Side-chain swaps in a nanobody against a carrier domain-containing protein

The target is a carrier domain-containing protein from Alphaproteobacteria.

Target sequence, possibly a single domain: MVGDGIDVETAVRGVLGDVLGLGDARTAALEPGTPLFGAMPELDSMAVAGLLTELEDRLGIIIDDDEVDGELLESFGALVAFAKAKVAKAA

Starting nanobody, numbered sequentially along the chain: QLQLVESGGGLVQAGGSLRLSCTASGSTIAMGWFRQGPGKEREFVAVIWVPSGGTYYVDSVKGRFTISRDNAKNTLYLQMNSLKSEDTAVYYCAALGRRAGRLDAYWGKGTRVTVSS

Here is the predicted structure of the unmutated complex.
């Protein structure tokens, strides 16, 4: 069930932890300003494909090809904001 | 099926330059370069995001390498200047694209770059 009661930030945090294999401590330490692509060696082009696929699956959203860019993956906060916007439009 | 074909690798002296090319057989969302040096794990080098044209580089190559793409030829380039012995590696072209409607990553076979001192 995805809706107003679903914590999108918690879901995005879980996806990042799972896809990138961060472990509990690093996953919990993610903050809005935490840089992602380019700052995390775990997040390469293979990981980006898996990350976006898992976000689509867990949040019930569709990510368009033209939405995939470096700004989306700039920081944890940027990714959460994007996901919130997509969930709101899907509702 | 998306195919990636690299070229341009070779032997070059330290301080020299080399340009790698990678031609994609279909549409891509992102294209980039990775490399694997002797006894090392594969590492990210550079990426270009197709929708925005935005680029990103690993710190060790900033100012020396330039990634670019020719839209008409569907070809990715990596201009490598001021080459160092630590740049010796097999360079792999990579792309993010769709296969049967889902996002997936695609890889070339690699092209060898050897930087001699």
């Amino acid at each position: 069930m995805v809706g107003d009661g679903i914590d999108v930030e918690t879901a995005v945090r879980g996806v990042l932890g799972d896809v990138l294999g961060l472990g509990d401590a690093r996953t919990a330490a993610l903050e809005p300003g935490t840089p992602l692509f380019g700052a995390m060696p775990e997040l390469d082009s293979m990981a980006v494909a898996g990350l976006l696929t898992e976000l689509e699956d867990r949040l019930g959203i569709i990510i368009d090809d033209d939405e995939v860019d470096g700004e989306l993956l700039e920081s944890f906060g940027a990714l959460v904001a994007f996901a919130k916007a997509k969930v709101a439009k899907a509702a | 099926q998306l195919q990636l074909v690299e070229s341009g690798g070779g032997l070059v002296q330290a301080g020299g330059s080399l340009r790698l090319s990678c031609t994609a057989s279909g549409s891509t969302i992102a294209m980039g370069w990775f490399r694997q040096g002797p006894g090392k794990e594969r590492e990210f080098v550079a990426v270009i995001w197709v929708p925005s044209g935005g680029t990103y580089y690993v710190d060790s190559v900033k100012g020396r390498f330039t990634i670019s793409r020719d839209n008409a030829k569907n070809t990715l380039y990596l201009q490598m200047n001021s080459l160092k012995s630590e740049d010796t590696a097999v360079y792999y072209c990579a792309a993010l694209g769709r296969r049967a409607g889902r996002l997936d990553a695609y890889w070339g076979k690699g092209t060898r770059v050897t930087v001699s001192s």

All structures and outcomes here are computed rather than measured, with each swap's effect inferred from a predicted complex.

1. The first design puts glutamine in place of Ile29, in the binder's CDR1 loop. According to the prediction, this makes the binder better at holding the target. Both side chains lie against target Asp65 and Val68, but an amide may be a more suitable neighbour for the aspartate. Elsewhere, binder Ser52 gains a backbone hydrogen bond to target Asp69, and binder Leu96 and Leu103 reach target Val48 and Ala49, respectively. This design becomes the template, the best sequence so far and the basis for further swaps.

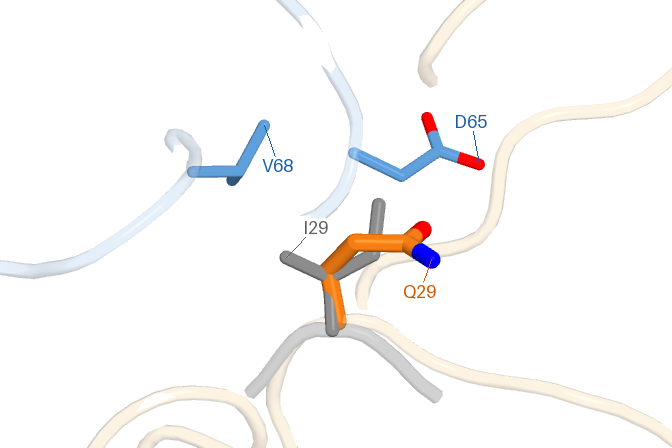
Glutamine (orange) in place of binder Ile29 (gray), with target Asp65 and Val68 in blue. The close-ups each come from a single predicted structure, whose polar contacts are dashed; some don't hold up in repeat predictions, and the text doesn't count them.

2. Should histidine be put in place of Ser52, in CDR2, recognition of the target is expected to deteriorate sharply. Serine hydrogen-bonds to target Asp69 through both backbone and side chain, whereas the histidine design cannot be placed reliably on the target. The ring is probably too bulky for this close polar contact. The template keeps serine.

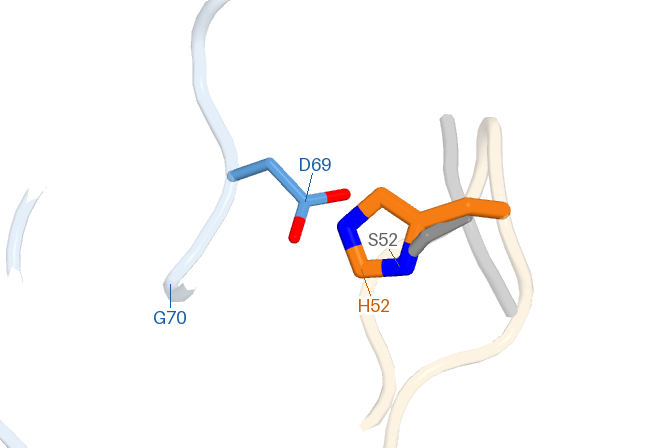
Histidine in place of binder Ser52, laid onto the template's pose, with target Asp69 and Gly70.

3. When serine is introduced in place of Val47, just before CDR2, predicted binding declines steeply. Valine rests against target Phe37 and Ser45, and with serine no dependable complex emerges. A small hydroxyl group is presumably a poor substitute for branched hydrocarbon beside the phenyl ring. Valine stays.

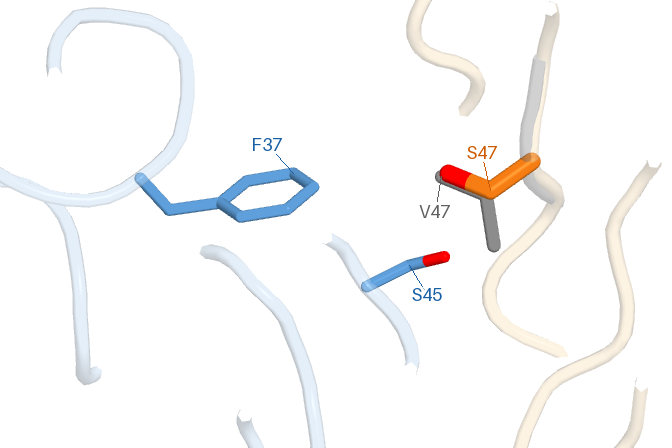
Serine in place of binder Val47, laid onto the template's pose, with target Phe37 and Ser45.

4. With tryptophan in place of Ala95, at the base of CDR3, the binder plausibly binds much worse, as modelled. Alanine only grazes target Met46, and the new design has no convincing bound arrangement. With so little contact to lose, the likelier problem is that the large indole crowds the interface or the nanobody's own fold. The swap is dropped.

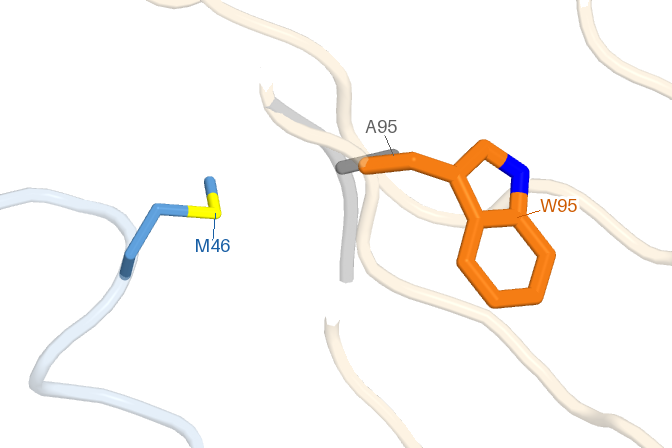
Tryptophan in place of binder Ala95, laid onto the template's pose, with target Met46.

5. It seems from the prediction that the design with isoleucine in place of Leu96, in CDR3, binds more strongly than the template. Either isomer covers target Met46, Val48 and Ala49, a nonpolar patch on a helix. Isoleucine branches nearer the backbone and may fit that surface more closely, although its partners are the same. Binder Tyr56 also gains packing and a hydrogen bond with the backbone of target Gly38. This design becomes the template.

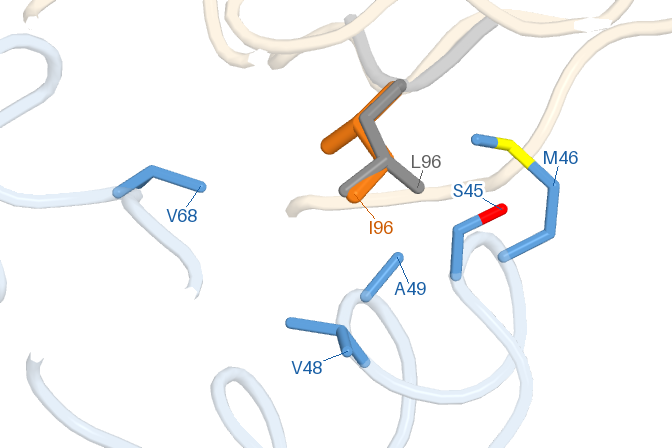
Isoleucine in place of binder Leu96, with target Met46, Val48 and Ala49.

6. Predicted binding with lysine in place of Pro51 and asparagine in place of Ser52, both in CDR2, is tentatively reduced. Lysine lies against target Asp66 as proline does, without forming a salt bridge. Asparagine hardly reaches target Asp69 and loses serine's hydrogen bonds. Binder Gln29 gains a hydrogen bond to target Asp65, while binder Leu103 leaves target Val68. The lost bonds to Asp69 are a reasonable suspect, but the two swaps cannot be judged separately. Neither is kept.

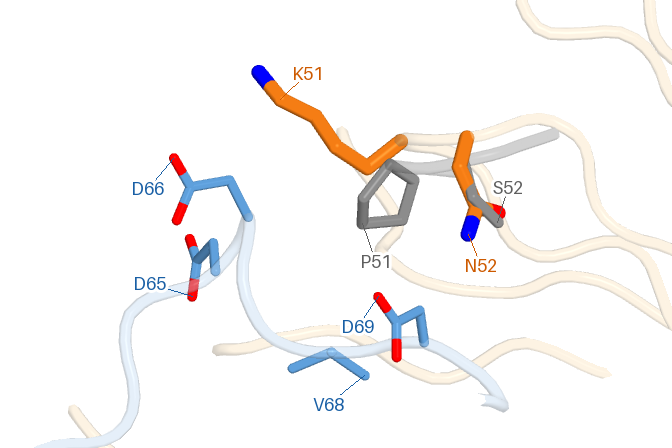
Lysine and asparagine in place of binder Pro51 and Ser52, with target Asp66 and Asp69.

7. According to the prediction, phenylalanine in place of Trp49, in CDR2, makes the binder worse at holding the target. Tryptophan spans target Phe37, Val48, Val68, Asp69 and Gly70. The smaller ring no longer reaches Val48, which suggests that it underfills the site. Binder Ser52 also loses its backbone bond to target Asp69, and binder Tyr56 parts from target Gly38, although binder Gln29 gains a hydrogen bond to target Asp65. Tryptophan stays.

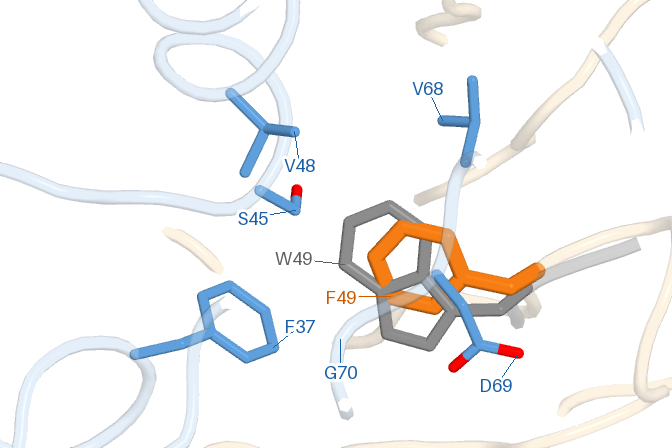
Phenylalanine in place of binder Trp49, with target Phe37, Val48, Val68, Asp69 and Gly70.

8. Should serine be put in place of Pro51 in CDR2, and threonine in place of Asp104 in CDR3, recognition is expected to improve. Local contacts do not explain the gain: binder residue 51 still meets target Asp66, and binder residue 104 still only brushes target Ala49. Elsewhere, binder Gln29 gains a hydrogen bond to target Asp65 and binder Arg102 settles against target Thr53, while binder Ser52 loses its backbone bond to target Asp69. Removing proline may relax the loop, and removing a negative charge may suit this acidic target, but neither swap can be credited alone. Both enter the template.

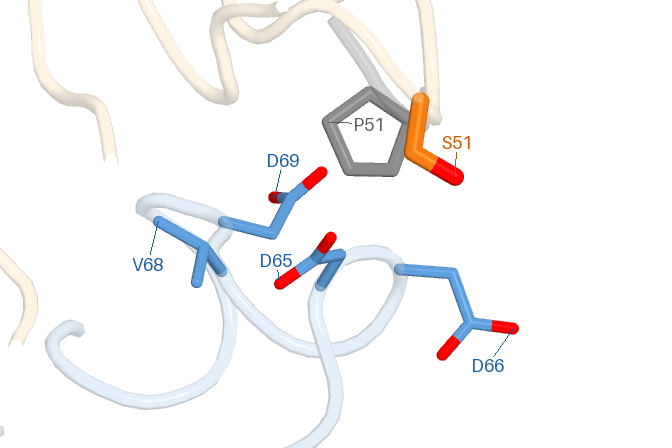
Serine in place of binder Pro51, with target Asp65, Asp66, Val68 and Asp69.

9. When leucine is returned to the template in place of Ile96, modelled binding declines sharply. Leucine keeps target Val48 and Ala49 but here loses Met46, and binder Arg102 no longer rests on target Thr53. The direction agrees with design 5. Because the isomers are equal in size and similarly hydrophobic, shape is the probable cause. Isoleucine is retained.

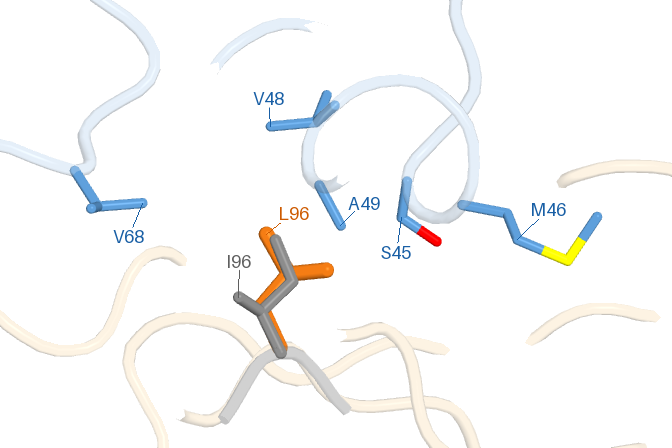
Leucine in place of binder Ile96, with target Met46, Val48 and Ala49.

10. With leucine in place of both Ala30 in CDR1 and Ile96 in CDR3, much poorer binding is the plausible prediction. Binder Ala30 merely skims target Met46, whereas Leu30 reaches target Ser45 and Val48. Binder Leu96, however, keeps only target Ala49. Binder Trp49 adds target Leu73, but binder Leu103 loses target Ala49 and Val68, and binder Ala105 loses target Met46. The new packing appears not to compensate for a loosened CDR3. Since Leu96 is already costly alone, the effect of Leu30 is uncertain. Both swaps are dropped.

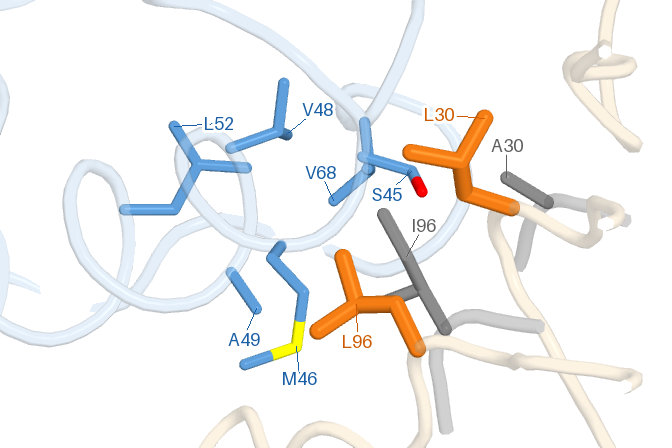
Leucines in place of binder Ala30 and Ile96, with target Ser45, Met46, Val48 and Ala49.

11. The design with methionine in place of Arg98, in CDR3, seems in the computation to bind far less strongly than the template. Arginine forms salt bridges with target Glu56 and Asp65 and a hydrogen bond to the backbone of target Ile63. Methionine is also long and flexible, but its side chain has neither charge nor a hydrogen-bond donor, which probably explains why no reliable complex is found. Arginine stays.

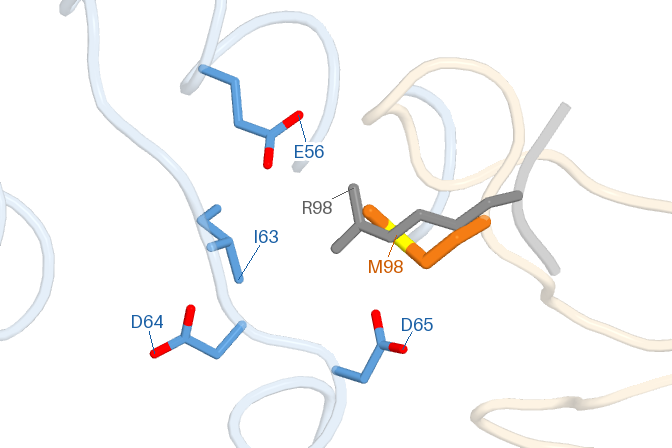
Methionine in place of binder Arg98, laid onto the template's pose, with target Glu56, Ile63 and Asp65.

12. Predicted binding with asparagine in place of Tyr56, just after CDR2, is tentatively unchanged. Tyrosine lies against target Phe37 and Gly38 and hydrogen-bonds to the glycine backbone. The shorter asparagine keeps only the contact with Phe37. The Gly38 contacts therefore appear dispensable, which also makes them a doubtful explanation for the gain in design 5. With no clear advantage to the swap, the template keeps tyrosine.

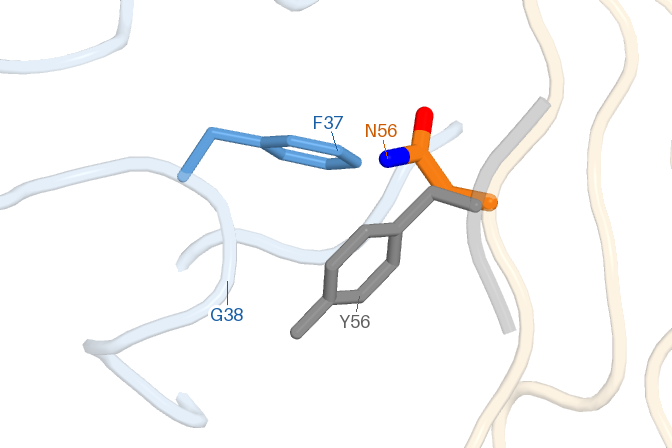
Asparagine in place of binder Tyr56, with target Phe37 and Gly38.

13. According to the prediction, arginine in place of Gln29 together with asparagine in place of Ser52 makes the binder much worse at holding the target. The original residues hydrogen-bond to target Asp65 and Asp69, respectively, and the new design has no trustworthy placement. Although arginine complements aspartate in charge, it may be too long here, and asparagine may again miss Asp69, as in design 6. Either or both could be responsible, and neither is kept.

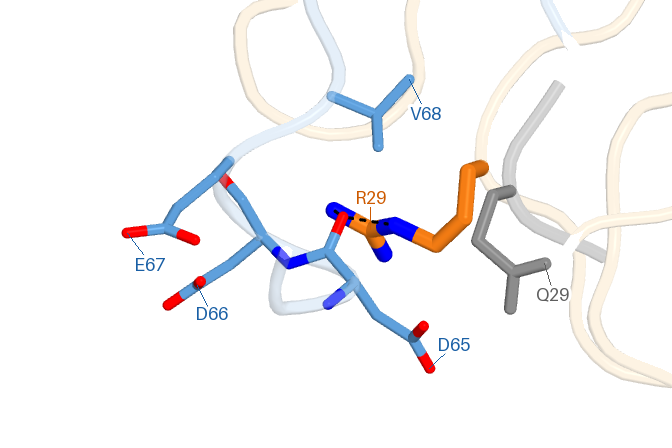
Arginine in place of binder Gln29, with target Asp65, Asp66, Glu67 and Val68.

14. Should tyrosine be put in place of Ile96, recognition is predicted to deteriorate greatly. Isoleucine fits against target Met46, Val48 and Ala49, while tyrosine leaves the binding arrangement uncertain. A site that distinguishes isoleucine from leucine is unlikely to accommodate a long aromatic side chain with a polar tip. The template is unchanged.

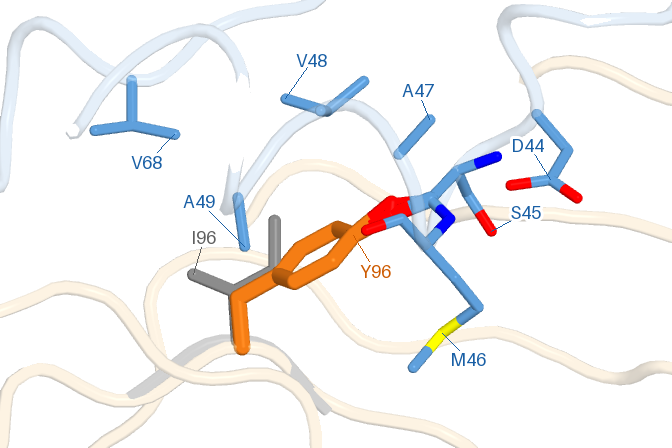
Tyrosine in place of binder Ile96, with target Ser45, Met46, Val48 and Ala49.

15. When asparagine is introduced in place of Gln29, along with glutamine in place of Trp49, computed binding falls steeply. No well-defined complex results. The shorter amide at binder position 29 may fail to reach target Asp65, and glutamine at 49 lacks the broad ring that covers target Phe37, Val48 and Val68. Their shares of the loss are unknown, and both swaps are discarded.

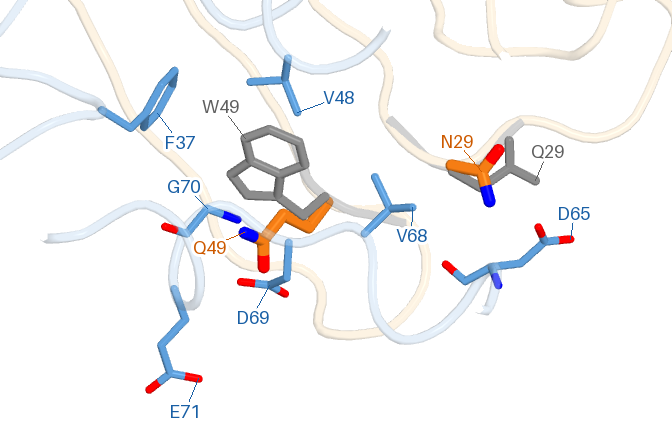
Asparagine and glutamine in place of binder Gln29 and Trp49, laid onto the template's pose, with target Phe37, Val48, Asp65 and Val68.

16. With tyrosine in place of Trp49 and threonine in place of Arg102, in CDR3, the modelled binder plausibly binds far worse. In the template, tryptophan covers the patch around target Phe37, while arginine leans on target Thr53 and forms a salt bridge with target Asp57. The new design cannot be positioned with confidence. A smaller ring and a missing positive charge could each contribute, so the importance of Arg102 alone remains open. Neither swap is carried forward.

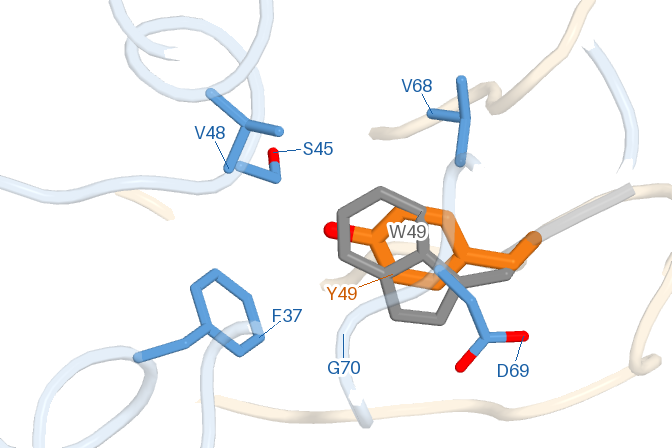
Tyrosine in place of binder Trp49, laid onto the template's pose, with target Phe37, Val48 and Val68.

17. It seems that the design with leucine in place of Trp49 binds much less strongly than the template, as predicted. Tryptophan stretches from target Phe37 and Val48 to the loop at Val68 to Gly70, whereas leucine yields no credible complex. Hydrophobic character alone is apparently insufficient without the indole's wide, flat surface. Tryptophan is retained.

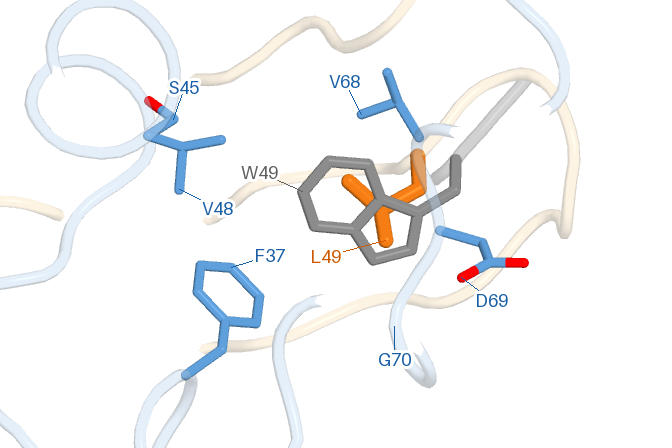
Leucine in place of binder Trp49, with target Phe37, Val48, Val68, Asp69 and Gly70.

18. Computed binding with arginine in place of Gln29 and leucine in place of Ile96 is, tentatively, greatly reduced. The template uses these positions to meet target Asp65 and Val68 and the helix bearing target Met46. The new design's placement is too uncertain to assign contacts. Leucine alone causes a large loss in design 9, so this result says little about arginine except that it provides no rescue. The template stands.

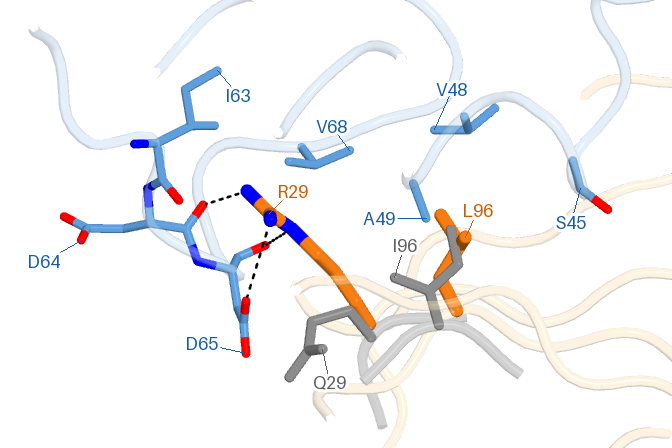
Arginine and leucine in place of binder Gln29 and Ile96, with target Val48, Ala49, Asp65 and Val68.

19. According to the prediction, asparagine in place of Trp49 makes the binder far worse at holding the target. Tryptophan's packing against target Phe37, Val48 and Val68 gives way to an unresolved interface. A small amide presumably leaves this nonpolar surface uncovered, consistent with the losses for phenylalanine and leucine. The swap is not kept.

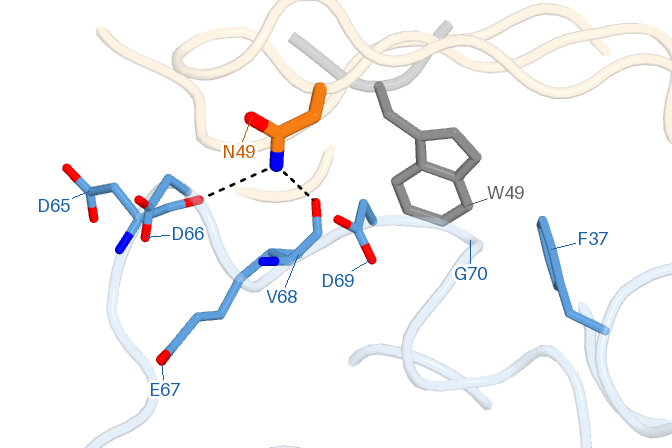
Asparagine in place of binder Trp49, with target Phe37, Val68, Asp69 and Gly70.

The best design overall is design 8, which has a confidently modelled interface and is predicted to bind far better than the starting nanobody. It carries glutamine in place of Ile29, serine in place of Pro51, isoleucine in place of Leu96 and threonine in place of Asp104.

Final sequence: QLQLVESGGGLVQAGGSLRLSCTASGSTQAMGWFRQGPGKEREFVAVIWVSSGGTYYVDSVKGRFTISRDNAKNTLYLQMNSLKSEDTAVYYCAAIGRRAGRLTAYWGKGTRVTVSS

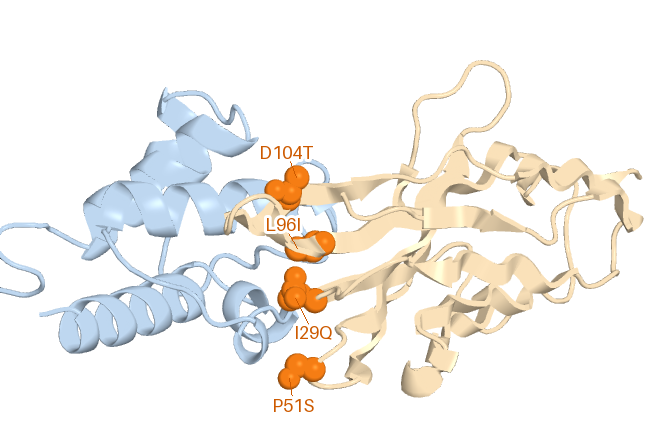
The whole final complex, with the target in pale blue, the binder in pale orange and the side chains that differ from the start as orange spheres.

Against this target, the predictions favor a closely fitted nonpolar centre. Binder position 49 calls for tryptophan's broad ring across target Phe37, Val48 and Val68, supported by valine at binder position 47. Binder position 96 prefers isoleucine against target Met46, Val48 and Ala49.

Around that centre, they favor polar partners for the target's acidic residues: binder Arg98 for target Glu56 and Asp65, binder Gln29 for target Asp65, and the small binder Ser52 for target Asp69. Binder Arg102 pairs with target Asp57 but is never varied alone. The binder's Ser51 and Thr104 are supported only as a pair, and its position 56 accepts either tyrosine or asparagine.

The binder swaps that the predictions advise against are smaller side chains at 49, leucine or tyrosine at 96, serine at 47, bulky rings at 52 or 95, and removal of the positive charge at 98.